# Nanobody substitutions against a DUF7229 protein

The starting design was a nanobody (VHH) lying across a mostly helical surface of its target, a DUF7229 domain-containing protein from Mycobacteriaceae. All structures and binding outcomes here were computed, not measured.

Target sequence: MSTNLITQITGLEPTYSVREAAVLLGRSYSWLDQRLRHGEFVQVDGTILQPLRSPGRYRYLTFRMVIDIAACCYRRRWYSFDQLNSVFHVLAVAAYRDAGDHGTPARDLLKQLSSRMAAIGCEDALSTAPPTVRK

Starting design: QVQLQESGGGLVQAGGSLRLSCTYSGQIFFILLSGWFRQAPGKERETVATIWGGGGTTQYADAVKGRFTISRDNAKDTVYLEMNSLKPEDTAVYYCASLSFLRGGPLSRNWGQGTQVTVSS

Co-folded model of the target and the binder:
Amino acid sequence: MSTNLITQITGLEPTYSVREAAVLLGRSYSWLDQRLRHGEFVQVDGTILQPLRSPGRYRYLTFRMVIDIAACCYRRRWYSFDQLNSVFHVLAVAAYRDAGDHGTPARDLLKQLSSRMAAIGCEDALSTAPPTVRK
Amino acid sequence: QVQLQESGGGLVQAGGSLRLSCTYSGQIFFILLSGWFRQAPGKERETVATIWGGGGTTQYADAVKGRFTISRDNAKDTVYLEMNSLKPEDTAVYYCASLSFLRGGPLSRNWGQGTQVTVSS
Repeated sequence: MSTNLITQITGLEPTYSVREAAVLLGRSYSWLDQRLRHGEFVQVDGTILQPLRSPGRYRYLTFRMVIDIAACCYRRRWYSFDQLNSVFHVLAVAAYRDAGDHGTPARDLLKQLSSRMAAIGCEDALSTAPPTVRK
Repeated sequence: QVQLQESGGGLVQAGGSLRLSCTYSGQIFFILLSGWFRQAPGKERETVATIWGGGGTTQYADAVKGRFTISRDNAKDTVYLEMNSLKPEDTAVYYCASLSFLRGGPLSRNWGQGTQVTVSS
């Protein structure tokens, strides 16, 4: 969901309706909608994440905001590690799919994703048992 | 299929240095996270150092801070572990690992086969 006004507010990064963001997060629309309306995504600095609004009444979330919601879900124990890992994969694919320039903007979105995962301290994505096979 | 290949392991005297390299074979679009892990006999595998693709943020185990440096050369798809002031307790099999997005493929987690590092007194 993109408009000229939404682009002017958010720049060139992808934006998502609340319904689209729920799919990315592996949740129902009502689950996400309720938590957004009730201010349940409290960020590390204590601020409450709130969706942006277009002049036409529609709420939307930037790619960065969707990452921040996923991070909150993990800190709140609403995601297991496996659920966070699945969402991470979905967001990486979305970064590649939704970028405007196939190479440069996709890399920028992936850098943002990586930076936010570093801030979560989620090194566990590599911590599964290594293969022990000698070849 | 993507394989990681470690190199640079071996036998070194205490106080010495080694540089481990981990090179990818395959079509990599973006490396989200790379790391070095080690497993000594009779111990669980532990994280040694990690480096994130976004800003190159690094993290180190307390036991290696100030002695080891992780770095990455994106042009060569290679991750390095520079190990200085080596101690006998650094003796282990060292593994590299990555979480990366392949060209045309899914996000993939890959491990190397491991390289032995032995530090003699």

Numbering runs sequentially along each chain, without an antibody scheme. In the binder's CDR1, F29, F30 and L32 gathered around target L110. W52 in CDR2 lay against a patch including target F88, M117 and A118, while binder Q59 met target E123. In CDR3, F101 reached target A92, V93 and Y96, L107 rested on target H89, and R109 hydrogen-bonded to target T128 and the A125 backbone.

## G53P+L107A+R109M

Versus the starting design, G53P+L107A+R109M was predicted to bind far worse and was dropped. No reliable pose emerged. Methionine could not reproduce binder R109's hydrogen bonds, alanine shortened the side chain on target H89, and proline restricted the CDR2 backbone. Any of these may have contributed.

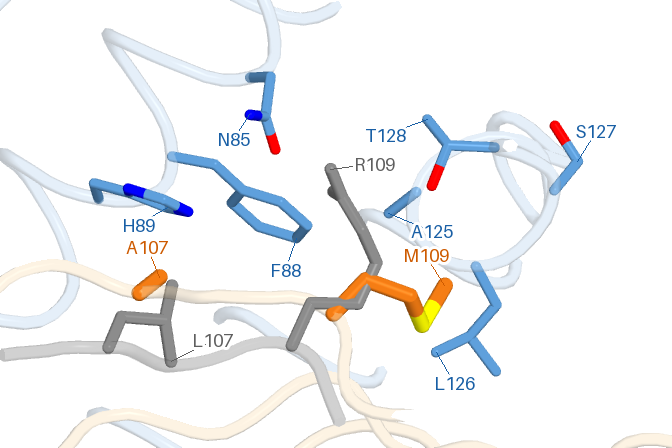
R109M and L107A overlaid on the earlier pose near target H89, A125 and T128, with old side chains gray, new ones orange and target residues blue. Only one of the repeated predictions is pictured each time, with dashes for its possible hydrogen bonds; some don't hold up in repeat predictions, and the text doesn't count them.

## L32F+R109E

In the L32F+R109E variant, modelled binding was weaker, with no dependable pose, so the starting design stayed. Phenylalanine may have crowded the site by target L110 and S114, while glutamate's side chain could not donate a hydrogen bond to the target A125 backbone.

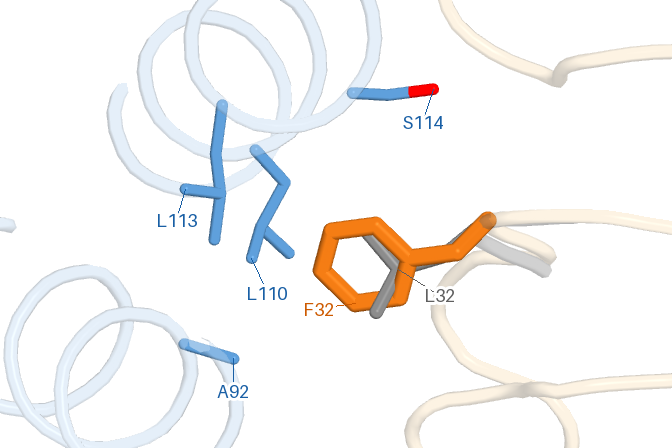
L32F beside target L110, L113 and S114.

## Q59R+S100D

Q59R+S100D looked like an improvement in the prediction and became the working design. Binder R59 kept glutamine's packing on target E123 and added a salt bridge, while binder W52 gained a hydrogen bond to the same glutamate. Binder position 100 made no steady contact before or after. Charge pairing was the likely explanation, though neither substitution was tested alone.

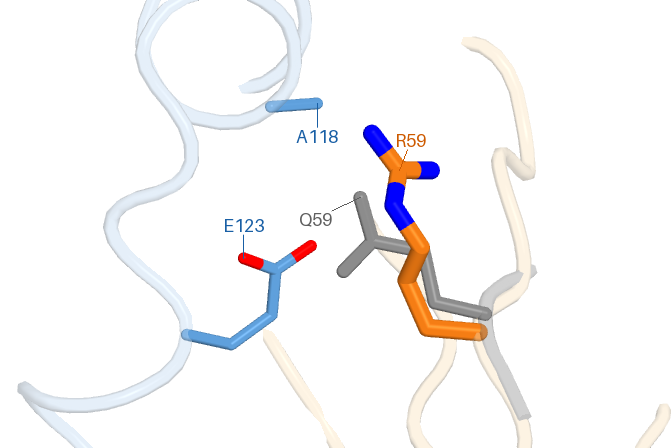
Q59R with target A118 and E123.

## T50H+A97M

For T50H+A97M, predicted affinity was similar to the working design's, and the pair was not kept. Binder H50 still met target E123 and added a hydrogen bond to S127, but M97 only grazed target S127 where alanine had packed on L126. Target L126 also lost binder L33 and F37 while gaining W52, so gains and losses may have cancelled.

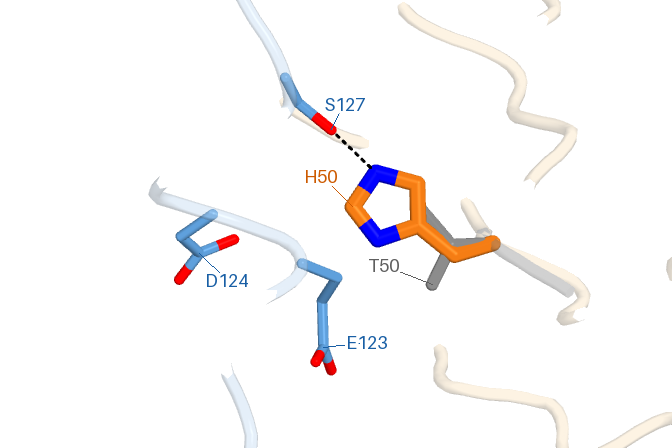
T50H near target E123, D124 and S127.

## L32W+G35D+T50I

The substitutions L32W+G35D+T50I brought a large decline in computed binding and were discarded. The variant could not be placed with confidence. Tryptophan may have been too bulky where binder L32 met target L113 and S114, and aspartate may have put a charge beside hydrophobic target L126. Isoleucine also removed a hydroxyl next to target E123.

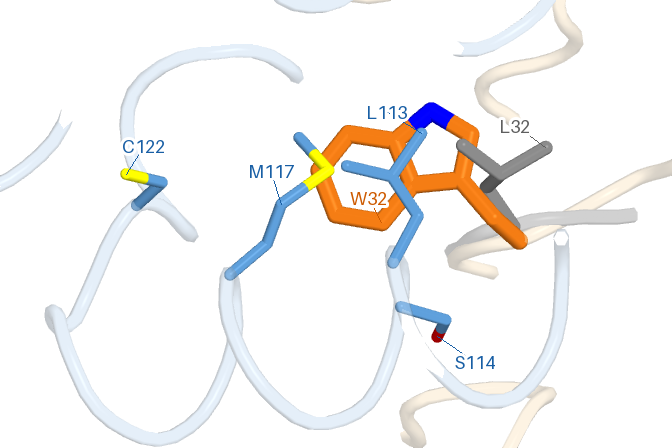
L32W overlaid on the earlier pose, with target L113, S114 and M117.

## S34Y+G55A

Versus the working design, S34Y+G55A was predicted to be much the weaker binder and was set aside. Binder S34 and G55 had only brushed target L126 and S115, respectively. Tyrosine might not have fitted, but those light contacts explained little, and the variant had no trustworthy pose.

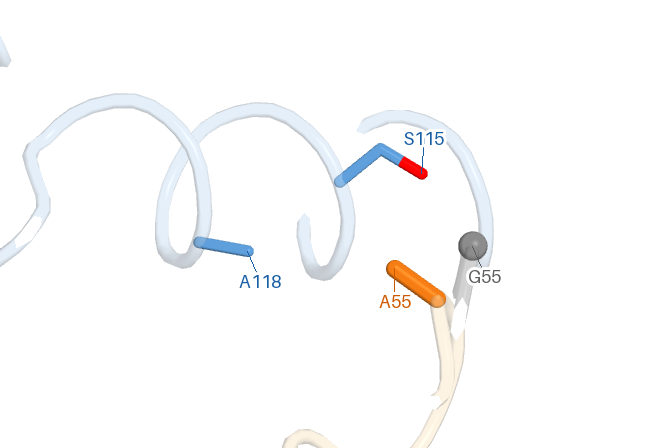
G55A near target S115 and A118.

## G105Y+P106R

G105Y+P106R was predicted to bind better than the working design and was carried forward. Where glycine had made no steady contact, binder Y105 packed on target A92 and formed a backbone hydrogen bond with H89. Binder R106 lay against target H89, as proline had.

Binder G104 also gained a backbone hydrogen bond to target H89, and binder L107 reached target F81, although binder F29 and A97 lost their packing on target Y96 and L126. Together, the substitutions seemed to seat CDR3 more fully against the helical surface.

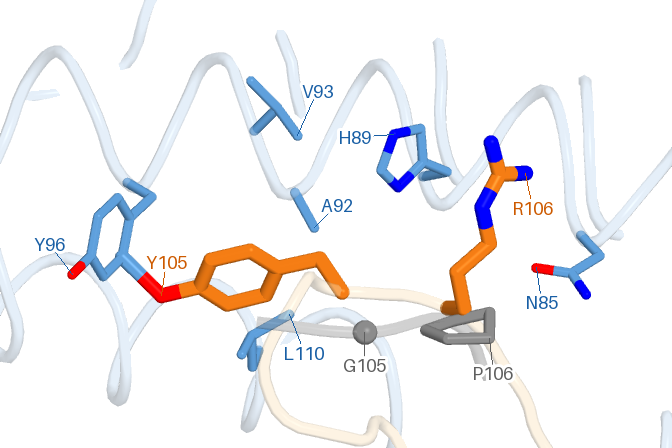
G105Y and P106R near target H89, A92 and Y96, with the old binder overlaid on the new pose.

## F30Y+G54E+Y105D

With F30Y+G54E+Y105D, the modelled association was far weaker, and the working design stood. Binder Y30 kept the packing on target L110 and K111, but E54 lost glycine's backbone hydrogen bond to target S114. Binder D105 met target Y96 instead of H89 and A92, and backbone hydrogen bonds from binder G55 and G104 disappeared. Disturbing both CDR2 and CDR3 plausibly explained the drop.

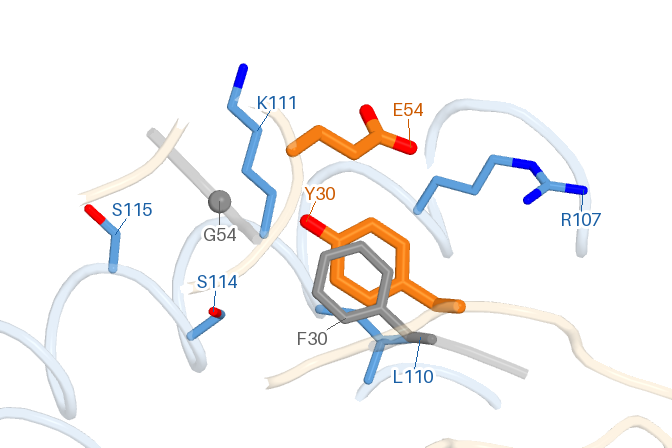
F30Y and G54E with target L110, K111 and S114.

## I31P+G54D

I31P+G54D looked like a step backward in the prediction and was not adopted. Binder position 31 remained without steady contact. Binder D54 kept the backbone hydrogen bond to target S114 and added packing there and on S115. However, binder G55 lost its bond to target S115 and binder L107 left target F81, perhaps outweighing the packing gained here and elsewhere.

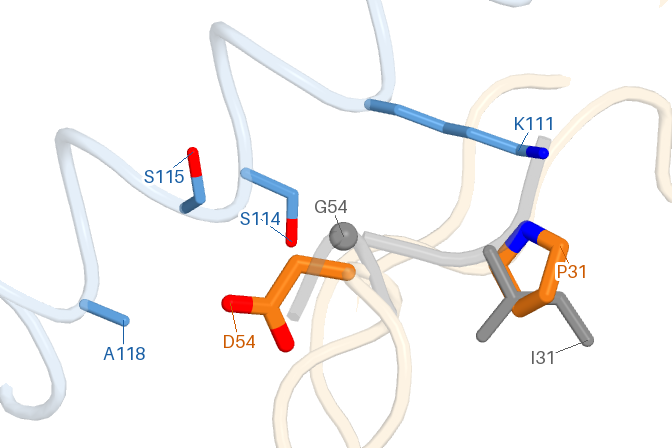
G54D and I31P with target K111, S114 and S115.

## R103P+Y105G

For R103P+Y105G, computed affinity was lower, leaving the working design in place. Binder position 103 had no lasting contact in either form. Binder G105 merely skimmed target V93 and Y96, giving up tyrosine's contacts with H89 and A92, and binder F101 shifted from target F88 to Y96. This suggested a role for the aromatic ring, though proline may also have altered the loop.

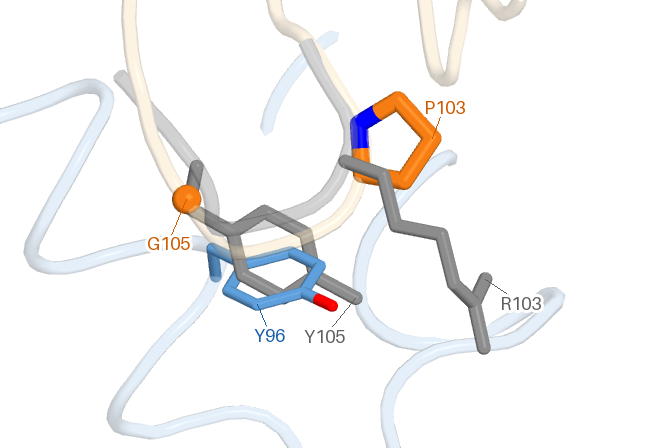
Y105G and R103P near target Y96, with the old binder overlaid on the new pose.

## I31P+G55D+G104S

The substitutions I31P+G55D+G104S improved predicted binding, and all three entered the working design. The contacts did not explain why. Binder position 31 still had no steady partner, while D55 and S104 traded backbone hydrogen bonds to target S115 and H89, respectively, for glancing contact. Adding a proline and replacing two glycines might have stiffened the loops usefully.

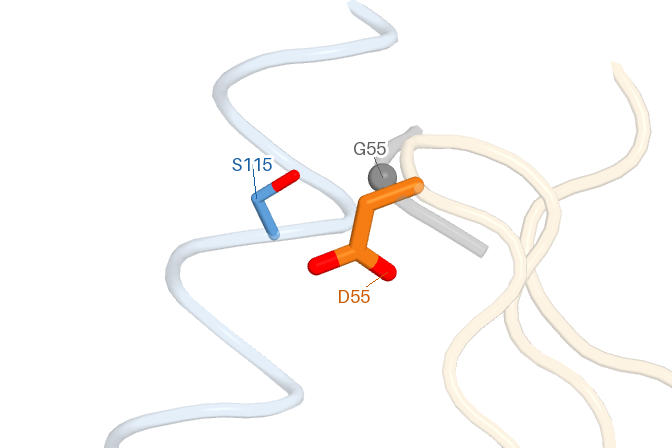
G55D beside target S115.

## F30I+D55E+R106D

Against the working design, F30I+D55E+R106D was expected to be a far weaker binder and was dropped. No convincing pose was found. Branched isoleucine may have fitted target L110 and K111 poorly, and aspartate reversed the charge beside target H89. Binder D55 had scarcely touched target S115, leaving the effect of lengthening it unclear.

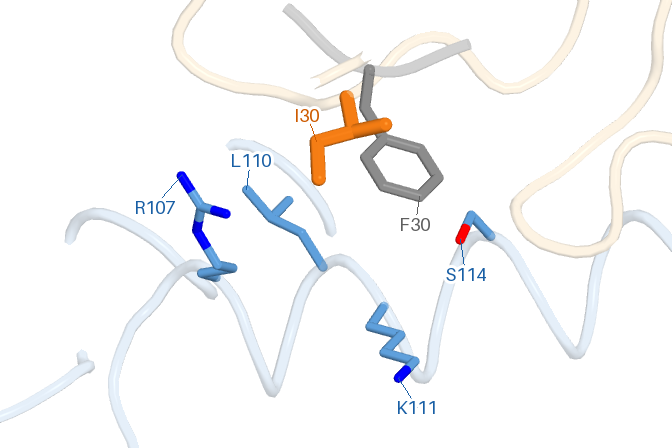
F30I near target R107, L110 and K111.

## F101V+L107W+R109N

F101V+L107W+R109N was predicted to bind about as well as the working design and was not retained. Binder V101 kept target L110 but lost F88 and L113. Binder W107 exchanged leucine's contacts with target F81 and N85 for F88, H89, A92 and M117, possibly compensating. Binder N109 preserved the hydrogen bonds to target A125 and T128, suggesting that a neutral donor could serve there.

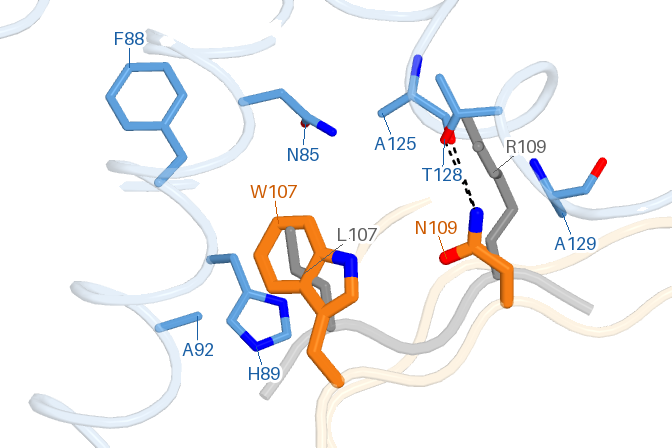
L107W and R109N with target F88, H89, A125 and T128.

## L33F+R59N

In the L33F+R59N variant, computed binding was far weaker, with no reliable pose, and the working design was unchanged. Asparagine could not replace binder R59's salt bridge to target E123. Phenylalanine may also have overfilled the space where binder L33 met target E123 and L126.

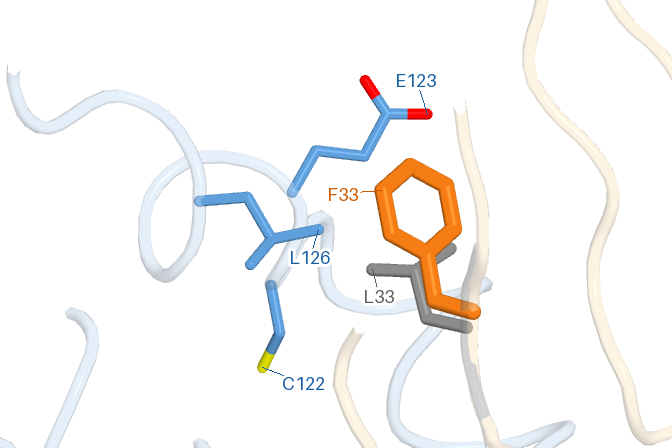
L33F beside target C122, E123 and L126.

## F30M

F30M looked like an improvement in the model and joined the working design. Methionine kept phenylalanine's contacts with target L110 and K111 and also reached L113, probably because a flexible, unbranched chain could follow the helix surface more closely.

Binder Y105 gained a hydrogen bond to target Y96, and binder L107 and R45 picked up target L84 and P131, respectively. The gain came despite binder F29 losing target A106 and its backbone hydrogen bond to R107, and binder W52 losing target S114.

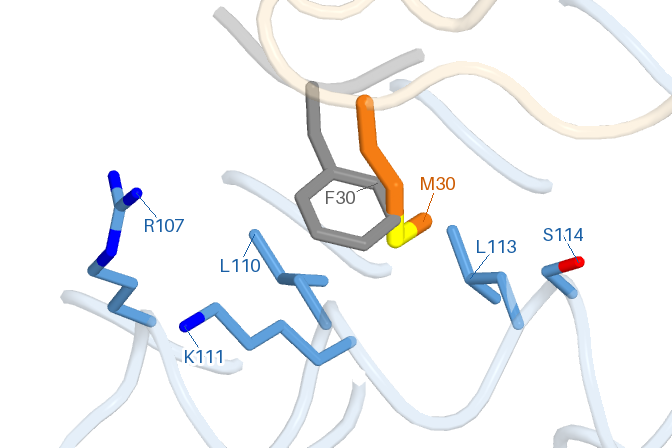
F30M with target L110, K111 and L113.

## R59Q+Y105A+R106P

For R59Q+Y105A+R106P, predicted affinity was far lower, and the variant was discarded. It had no dependable pose. Glutamine removed the charge paired with target E123, alanine removed the ring lying on target A92, Y96 and L110, and proline returned beside target H89. Binder Q59 and P106 had both been compatible with the starting pose, so the failure probably involved alanine or the changed loop context.

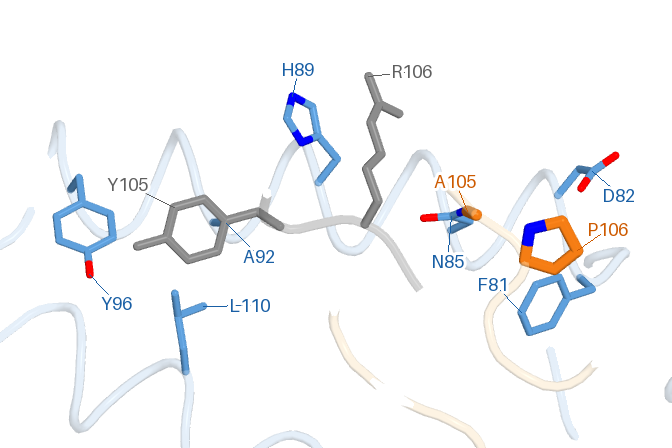
Y105A and R106P overlaid on the earlier pose, with target H89, A92, Y96 and L110.

## Combined substitutions and target preferences

The best design carried F30M+I31P+G55D+Q59R+S100D+G104S+G105Y+P106R. It was predicted to bind far better than the start, with a confidently modelled interface.

Final design: QVQLQESGGGLVQAGGSLRLSCTYSGQIFMPLLSGWFRQAPGKERETVATIWGGDGTTRYADAVKGRFTISRDNAKDTVYLEMNSLKPEDTAVYYCASLDFLRSYRLSRNWGQGTQVTVSS

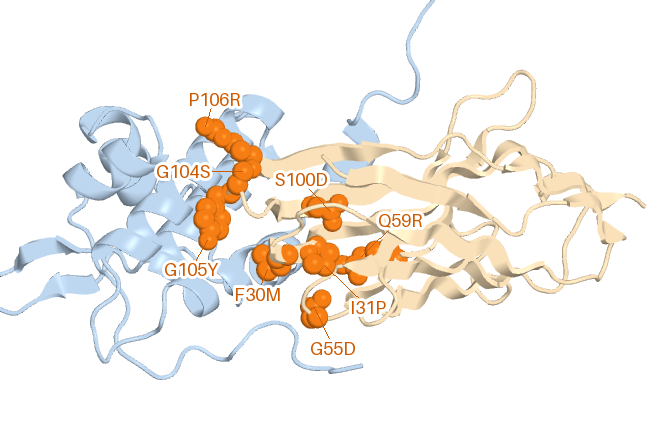
The whole final complex, with the target pale blue, the binder pale orange and side chains that differ from the start as orange spheres.

The predictions favored hydrophobic coverage of the target's helices. Binder M30, the only substitution tested alone, suited target L110 and L113. Binder W52 covered target M117, binder F101 and L107 shared target F88, and binder L33, F37, A97 and L99 surrounded target L126.

Around that packing, they favored a positive side chain at binder 59 for target E123 and a hydrogen-bond donor at binder 109 for target A125 and T128. Along target H89, A92 and Y96, they preferred tyrosine at binder 105 together with arginine at 106. Binder L32 and G54 supplied backbone hydrogen bonds to target S114.

The predictions disfavored variants with larger aromatics at binder 32 to 34, acidic residues at binder 35, 54, 105, 106 or 109, or the loss of binder R59 or Y105. Each of those cautions came from combined substitutions, so none was established for a single position.